A binder to YtxJ, a bacillithiol system redox-active protein from Bacteroidota, faces a problem of mixed chemistry. The site is largely helical, and its leucines and isoleucines lie among charged and amide side chains, so covering the hydrocarbon also means accommodating polar groups. All structures and binding outcomes described here are computational estimates, and none has been measured.

The target sequence is MDWNYINQLSELEAAIKLSEDKPVLLFKHSTRCSISTGALSRLERKWETETGKKVTPYFLDLIRYRQLSDAIAIQTGVQHESPQLIVLHKGKVLYSASHNGIVYDEIIESLHAA

The starting nanobody, numbered sequentially rather than by an antibody scheme, is ELQLVESGGGLVQAGGSLTVSCAASGDISSAFKMGWSRQAPGKERELVAEIFADGGTNYADTVKGRFTISRDNAKNTLYLQMNSLKPEDTAMYYCAAIQNVLGSSDADHWGQGTQVTVSG

This nanobody is the initial reference. Each round modifies the reference, and a variant that ranks higher takes its place.

The first round makes Lys33→Tyr in CDR1, where the lysine forms a salt bridge with target Glu13 but lies near the like charge of target Lys17. The binder is now predicted to bind far less readily. No reliable pose emerges, but losing the salt bridge probably outweighs any relief from repulsion.

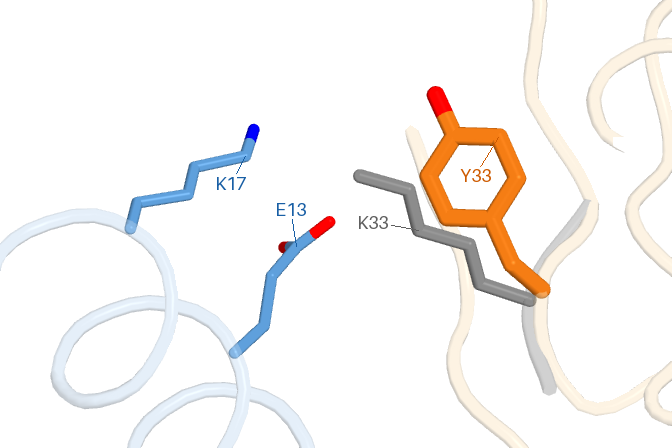
Lys33→Tyr on the reference pose, with the old side chain gray, the new one orange, and target Glu13 and Lys17 blue. Throughout, dashed lines are the polar contacts of just the one model drawn; only those that persist from model to model count as bonds in the text.

Lys33→Asn + Asp54→Ile + Leu102→Asn alters the same lysine, a CDR2 aspartate hydrogen-bonded to the backbone of target Leu9, and a CDR3 leucine resting against target Ile16, Gln75, Thr76 and Gly91. Carrying these replacements, the binder is expected to attach much less firmly. Its placement is uncertain, and both polar and nonpolar losses could contribute.

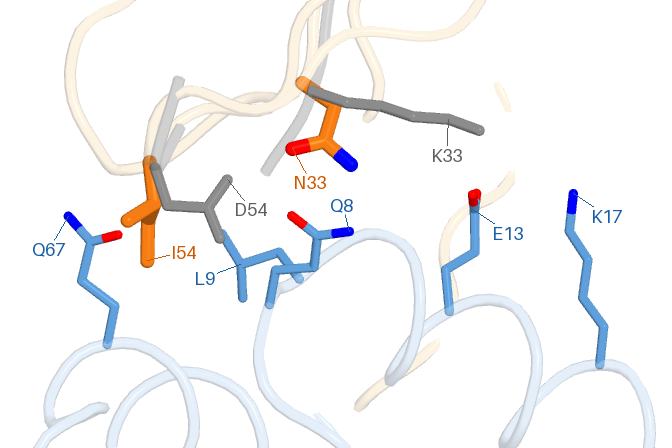
Asp54→Ile and Lys33→Asn on the reference pose, near target Leu9, Glu13 and Gln67.

Glu50→Ile + Phe52→Met + Ala53→Pro reworks CDR2. Glu50 lies near the like-charged target Glu13, Phe52 covers target Leu9, Ser10 and Glu13, and Ala53 only grazes the surface. The computed verdict is a severely impaired binder. No dependable complex results; losing the ring or constraining the loop with proline may overwhelm any electrostatic benefit.

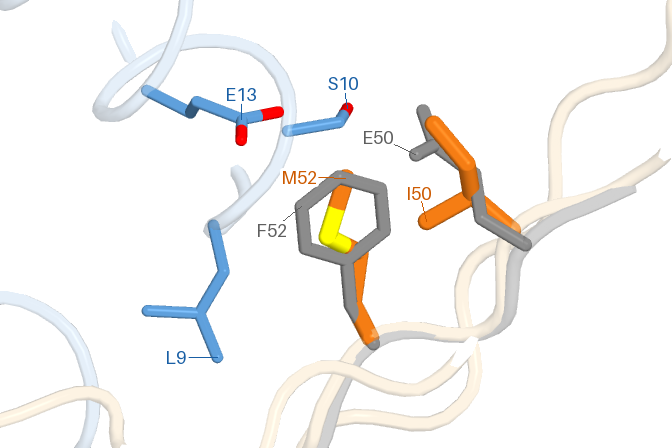
Phe52→Met and Glu50→Ile on the reference pose, beside target Leu9, Ser10 and Glu13.

Phe32→Met + Asp54→Ser + Leu102→Gln revisits the aspartate and leucine together with Phe32, whose CDR1 ring meets target Leu9, Glu13 and Ala71. This variant is predicted to bind far less readily. Its geometry is unresolved, though reduced hydrophobic burial is a plausible cause.

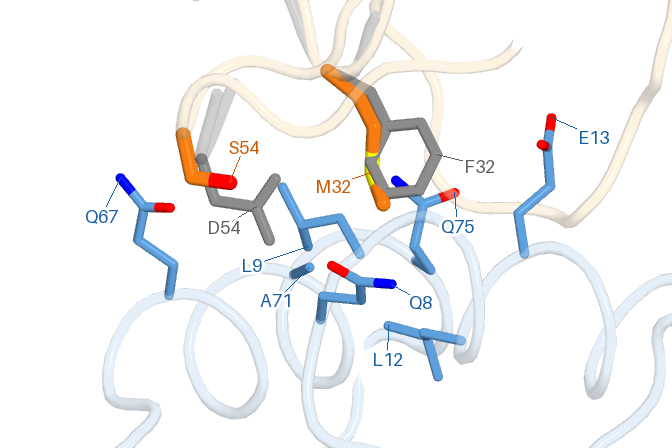
Asp54→Ser and Phe32→Met on the reference pose, near target Leu9, Glu13, Gln67 and Ala71.

Phe32→Pro + Asp54→Ser + Leu102→Val puts smaller residues at those same contacts. Attachment is expected to be much less firm. The model gives no trustworthy placement, perhaps because the shorter side chains cannot reach their partners.

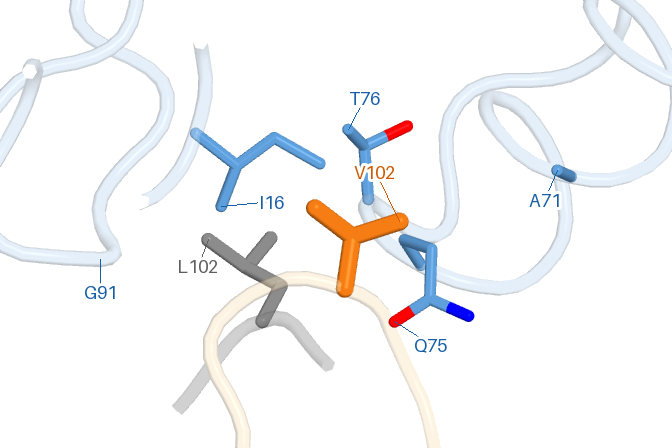
Leu102→Val on the reference pose, among target Ile16, Gln75, Thr76 and Gly91.

Phe52→Tyr + Ala53→Ser + Gly103→Leu changes the ring over target Glu13, its lightly engaged neighbour, and a CDR3 glycine without persistent contact. The computed verdict is an improved binder, which becomes the reference. Tyr52 preserves the ring's packing and adds a hydrogen bond to target Glu13, while binder Asn100 gains one to the backbone of target Gln75. A phenolic hydroxyl suits a carboxylate and may explain the gain, although this round does not isolate it.

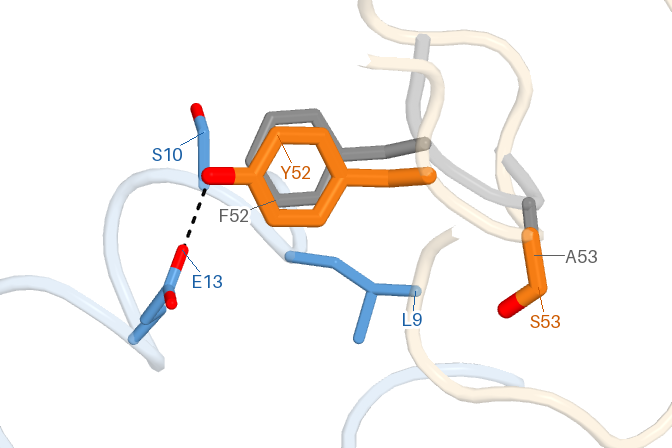
Phe52→Tyr and Ala53→Ser beside target Leu9, Ser10 and Glu13.

Phe32→Ser + Tyr52→His + Asn100→His replaces the newly hydrogen-bonded residues along with Phe32, which now touches target Leu9, Glu13 and Gln75. The binder is predicted to engage far less readily. No clear pose is available, but serine is unlikely to cover the surface that a phenyl ring does.

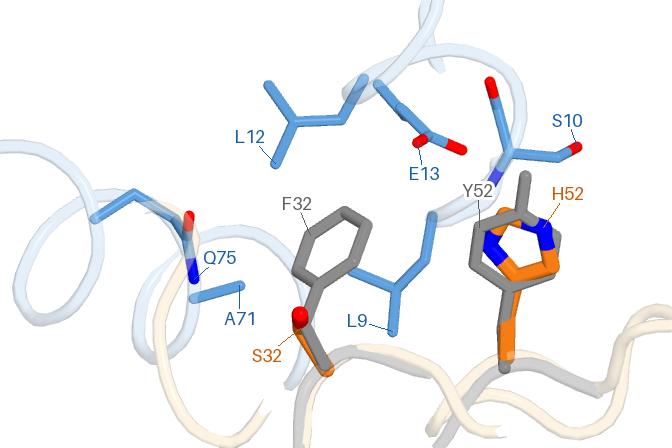
Tyr52→His and Phe32→Ser on the reference pose, near target Leu9, Glu13 and Gln75.

Phe32→Ile + Asp54→Glu + Leu102→Tyr alters the ring and aspartate beside target Leu9, and the leucine that now also reaches target Leu88. With these replacements, the binder is expected to hold much less firmly. The arrangement is uncertain; preserving hydrophobicity or charge may be insufficient when length and shape change.

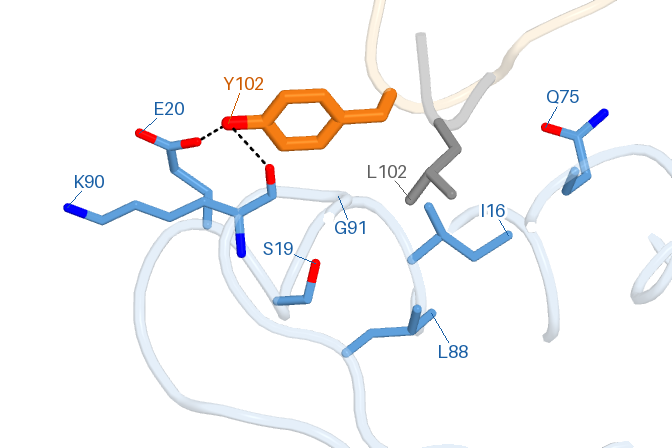
Leu102→Tyr among target Ile16, Glu20, Gln75, Leu88 and Gly91.

Phe32→Leu + Tyr52→Asn + Asn100→Gly exchanges the rings over target Leu9 and Glu13 and the amide against target Gln75. The modelled result is a greatly impaired binder. It has no convincing pose, plausibly reflecting lost aromatic surface and a more flexible CDR3.

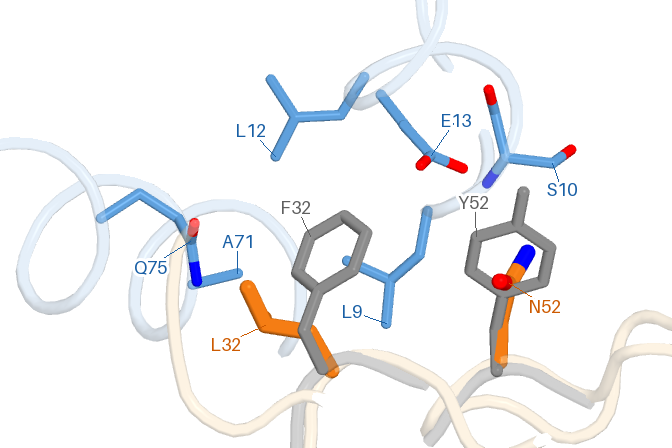
Phe32→Leu and Tyr52→Asn on the reference pose, near target Leu9, Ser10 and Glu13.

Leu103→Gly restores the starting residue where leucine makes no lasting contact. The binder is now predicted to bind more readily, and it becomes the reference, retaining Tyr52 and Ser53. Gly103 only brushes target Glu20 and Gly91, but its neighbours shift around target Gln75: binder Val101 gains packing and Leu102 a backbone hydrogen bond, while Asn100 loses its hold. Glycine's conformational freedom may let the loop settle more favorably.

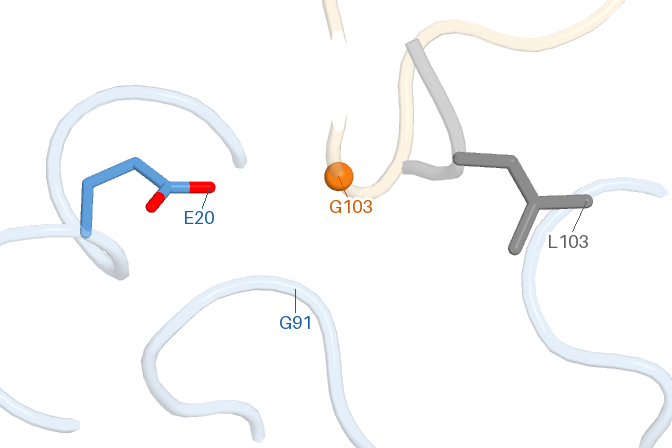
Leu103→Gly near target Glu20 and Gly91.

Tyr52→Asn + Ser53→Arg + Asn100→Asp replaces the tyrosine bonded to target Glu13, a serine whose backbone now bonds to target Gln67, and an asparagine skimming target Gln75. The variant is expected to attach far less firmly. It cannot be placed reliably, and loss of the ring is a likely contributor, though the new charges may also matter.

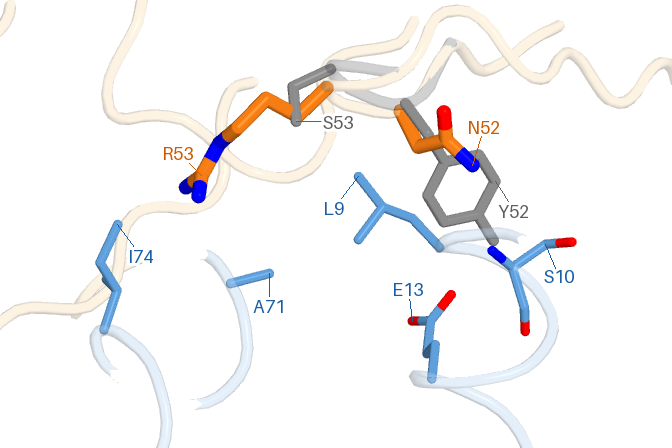
Tyr52→Asn and Ser53→Arg on the reference pose, near target Leu9, Glu13, Ala71 and Ile74.

In Phe32→Met + Asn100→Asp + Leu102→Ile, the same asparagine changes alongside the ring against target Leu9, Leu12, Glu13 and Gln75 and the leucine against target Thr76, Leu88 and Gly91. The computed verdict is a severely impaired binder. Yet Met32 keeps most of the packing, Asp100 remains peripheral, and Ile102 additionally meets target Ile16 and Gln75. The contacts do not explain so large a decline.

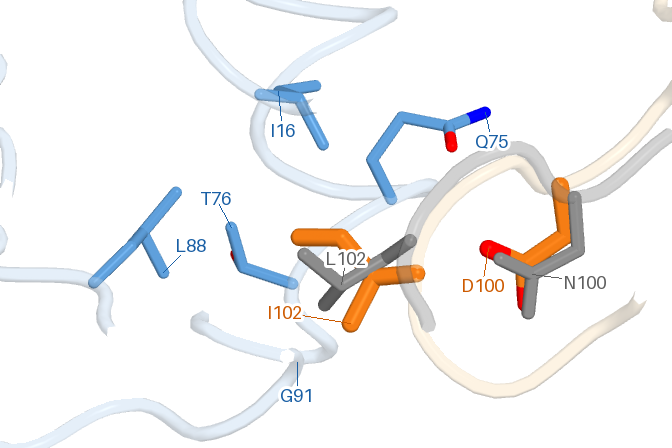
Leu102→Ile and Asn100→Asp beside target Ile16, Gln75, Thr76 and Leu88.

Ala31→Val + Ser53→Ala + Gly103→Leu involves an alanine without stable contact, the serine at target Gln67, and the glycine at the rim. The binder is predicted to bind about as before, so the reference stands. Ala53 keeps the backbone hydrogen bond, which needs no hydroxyl, and neither Val31 nor Leu103 engages steadily. The contacts to target Gln75 gained with Gly103 disappear, so the preference for glycine may depend on context.

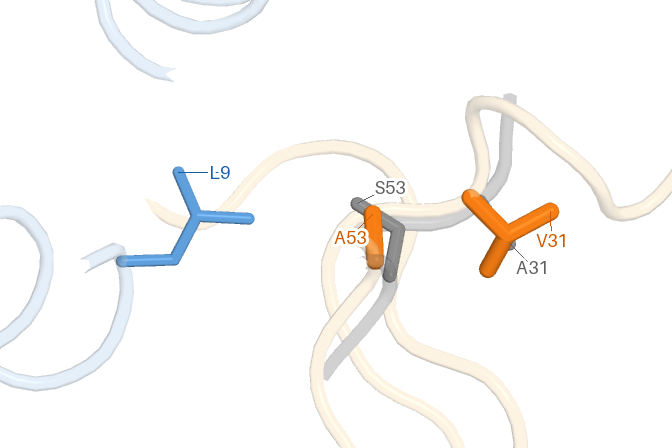
Ser53→Ala and Ala31→Val with target Leu9.

Ser30→Lys adds a charge at a CDR1 position with no regular partner. Carrying it, the binder is expected to attach with similar firmness, and the replacement is not retained. Binder Lys33 regains packing against target Glu13, but Lys30 itself finds no partner, which probably explains the tolerance.

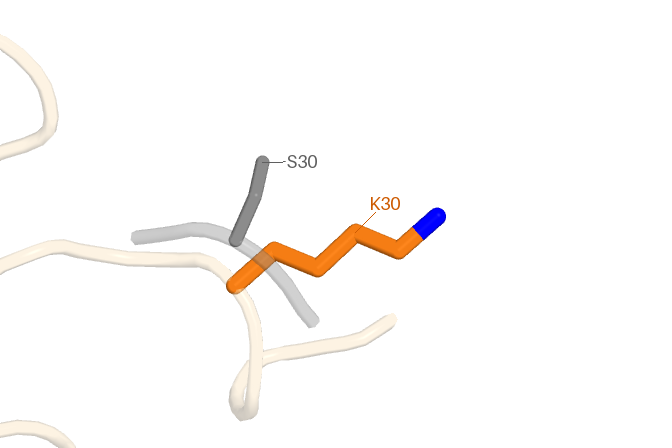
Ser30→Lys, with no target residue close enough to draw.

Val101→Leu lengthens a CDR3 residue that touches target Glu13, Ile16 and Gln75 and bonds to the last through its backbone. The computed verdict is an impaired binder. Leu101 keeps those contacts, but binder Leu102 loses its backbone bond to target Gln75 and its contact with target Leu88, while gaining packing on the glutamine. The added bulk may displace this neighbour.

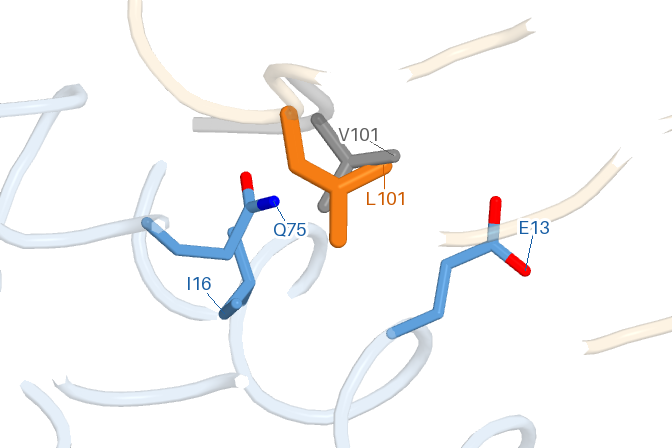
Val101→Leu against target Glu13, Ile16 and Gln75.

Phe32→Asn + Tyr52→Thr + Ser53→Leu changes the rings over target Leu9 and Glu13 and the serine beside target Gln67. The binder is predicted to bind much less readily. No settled pose emerges, and small polar side chains presumably cover this helix poorly.

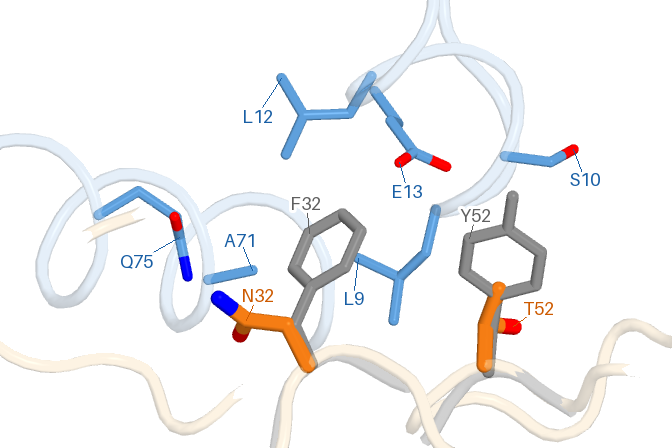
Phe32→Asn and Tyr52→Thr on the reference pose, near target Leu9, Leu12 and Glu13.

Leu102→Asn alone changes the side chain lying against target Thr76, Leu88 and Gly91. The binder is expected to attach far less firmly. Although no reliable structure results, the effect belongs to this position, and the likely cause is the cost of burying an amide in a largely nonpolar patch.

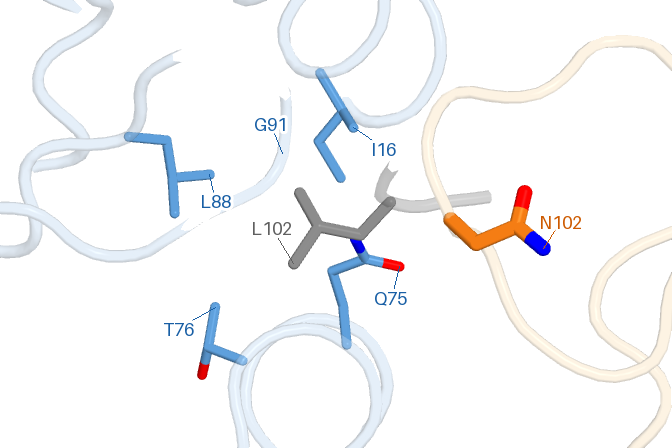
Leu102→Asn on the reference pose, among target Ile16, Thr76, Leu88 and Gly91.

Ser30→Lys + Ala31→Val + Asn100→Leu combines the unengaged CDR1 positions with the asparagine that skims target Gln75. The computed verdict is an improved binder, and it becomes the reference. Leu100 lies against target Ile74 and Gln75, while binder Phe32 and Val101 give up their packing on that glutamine. Lys30 and Val31 make no steady contact, so new hydrophobic burial by Leu100 is the likeliest explanation, though it is not tested alone.

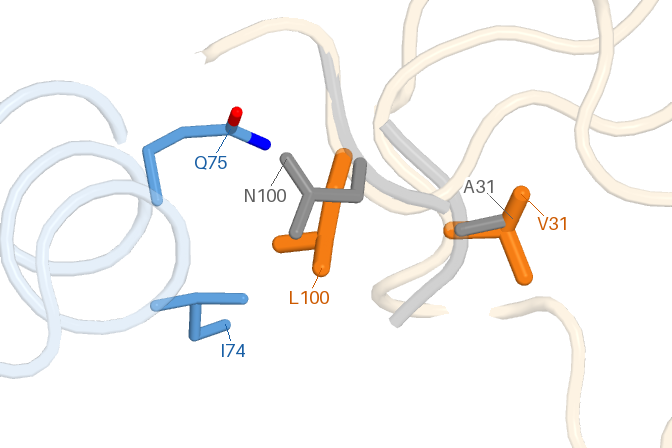
Asn100→Leu and Ala31→Val with target Ile74 and Gln75.

This variant is the best overall and is predicted to bind far better than the start, although its modelled interface is only moderately confident. It carries Ser30→Lys + Ala31→Val + Phe52→Tyr + Ala53→Ser + Asn100→Leu.

Its sequence is ELQLVESGGGLVQAGGSLTVSCAASGDISKVFKMGWSRQAPGKERELVAEIYSDGGTNYADTVKGRFTISRDNAKNTLYLQMNSLKPEDTAMYYCAAIQLVLGSSDADHWGQGTQVTVSG

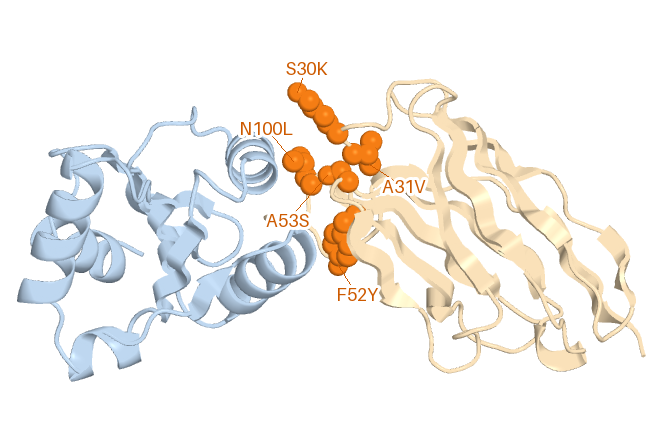
The whole final complex, with the target pale blue, the binder pale orange, and side chains that differ from the start as orange spheres.

The predictions favor a binder that covers target Leu9 and Glu13 with aromatic rings at positions 32 and 52, and answers the glutamate with a salt bridge from Lys33 and a hydrogen bond from Tyr52. Binder Asp54 supplies a hydrogen bond to the nearby target backbone, though it, like the rings, is varied only in combination. In CDR3, the preference is for closely fitted aliphatic side chains: Leu100 against target Ile74, the compact Val101 against target Ile16, and Leu102 against target Ile16, Thr76 and Leu88. The loop's backbone bonds to target Gln75, apparently helped by Gly103, while binder positions 30, 31 and 53 appear to allow some variation. The predictions disfavor tyrosine in place of Lys33, extra bulk at 101, a polar amide at 102, and combinations that remove either aromatic ring.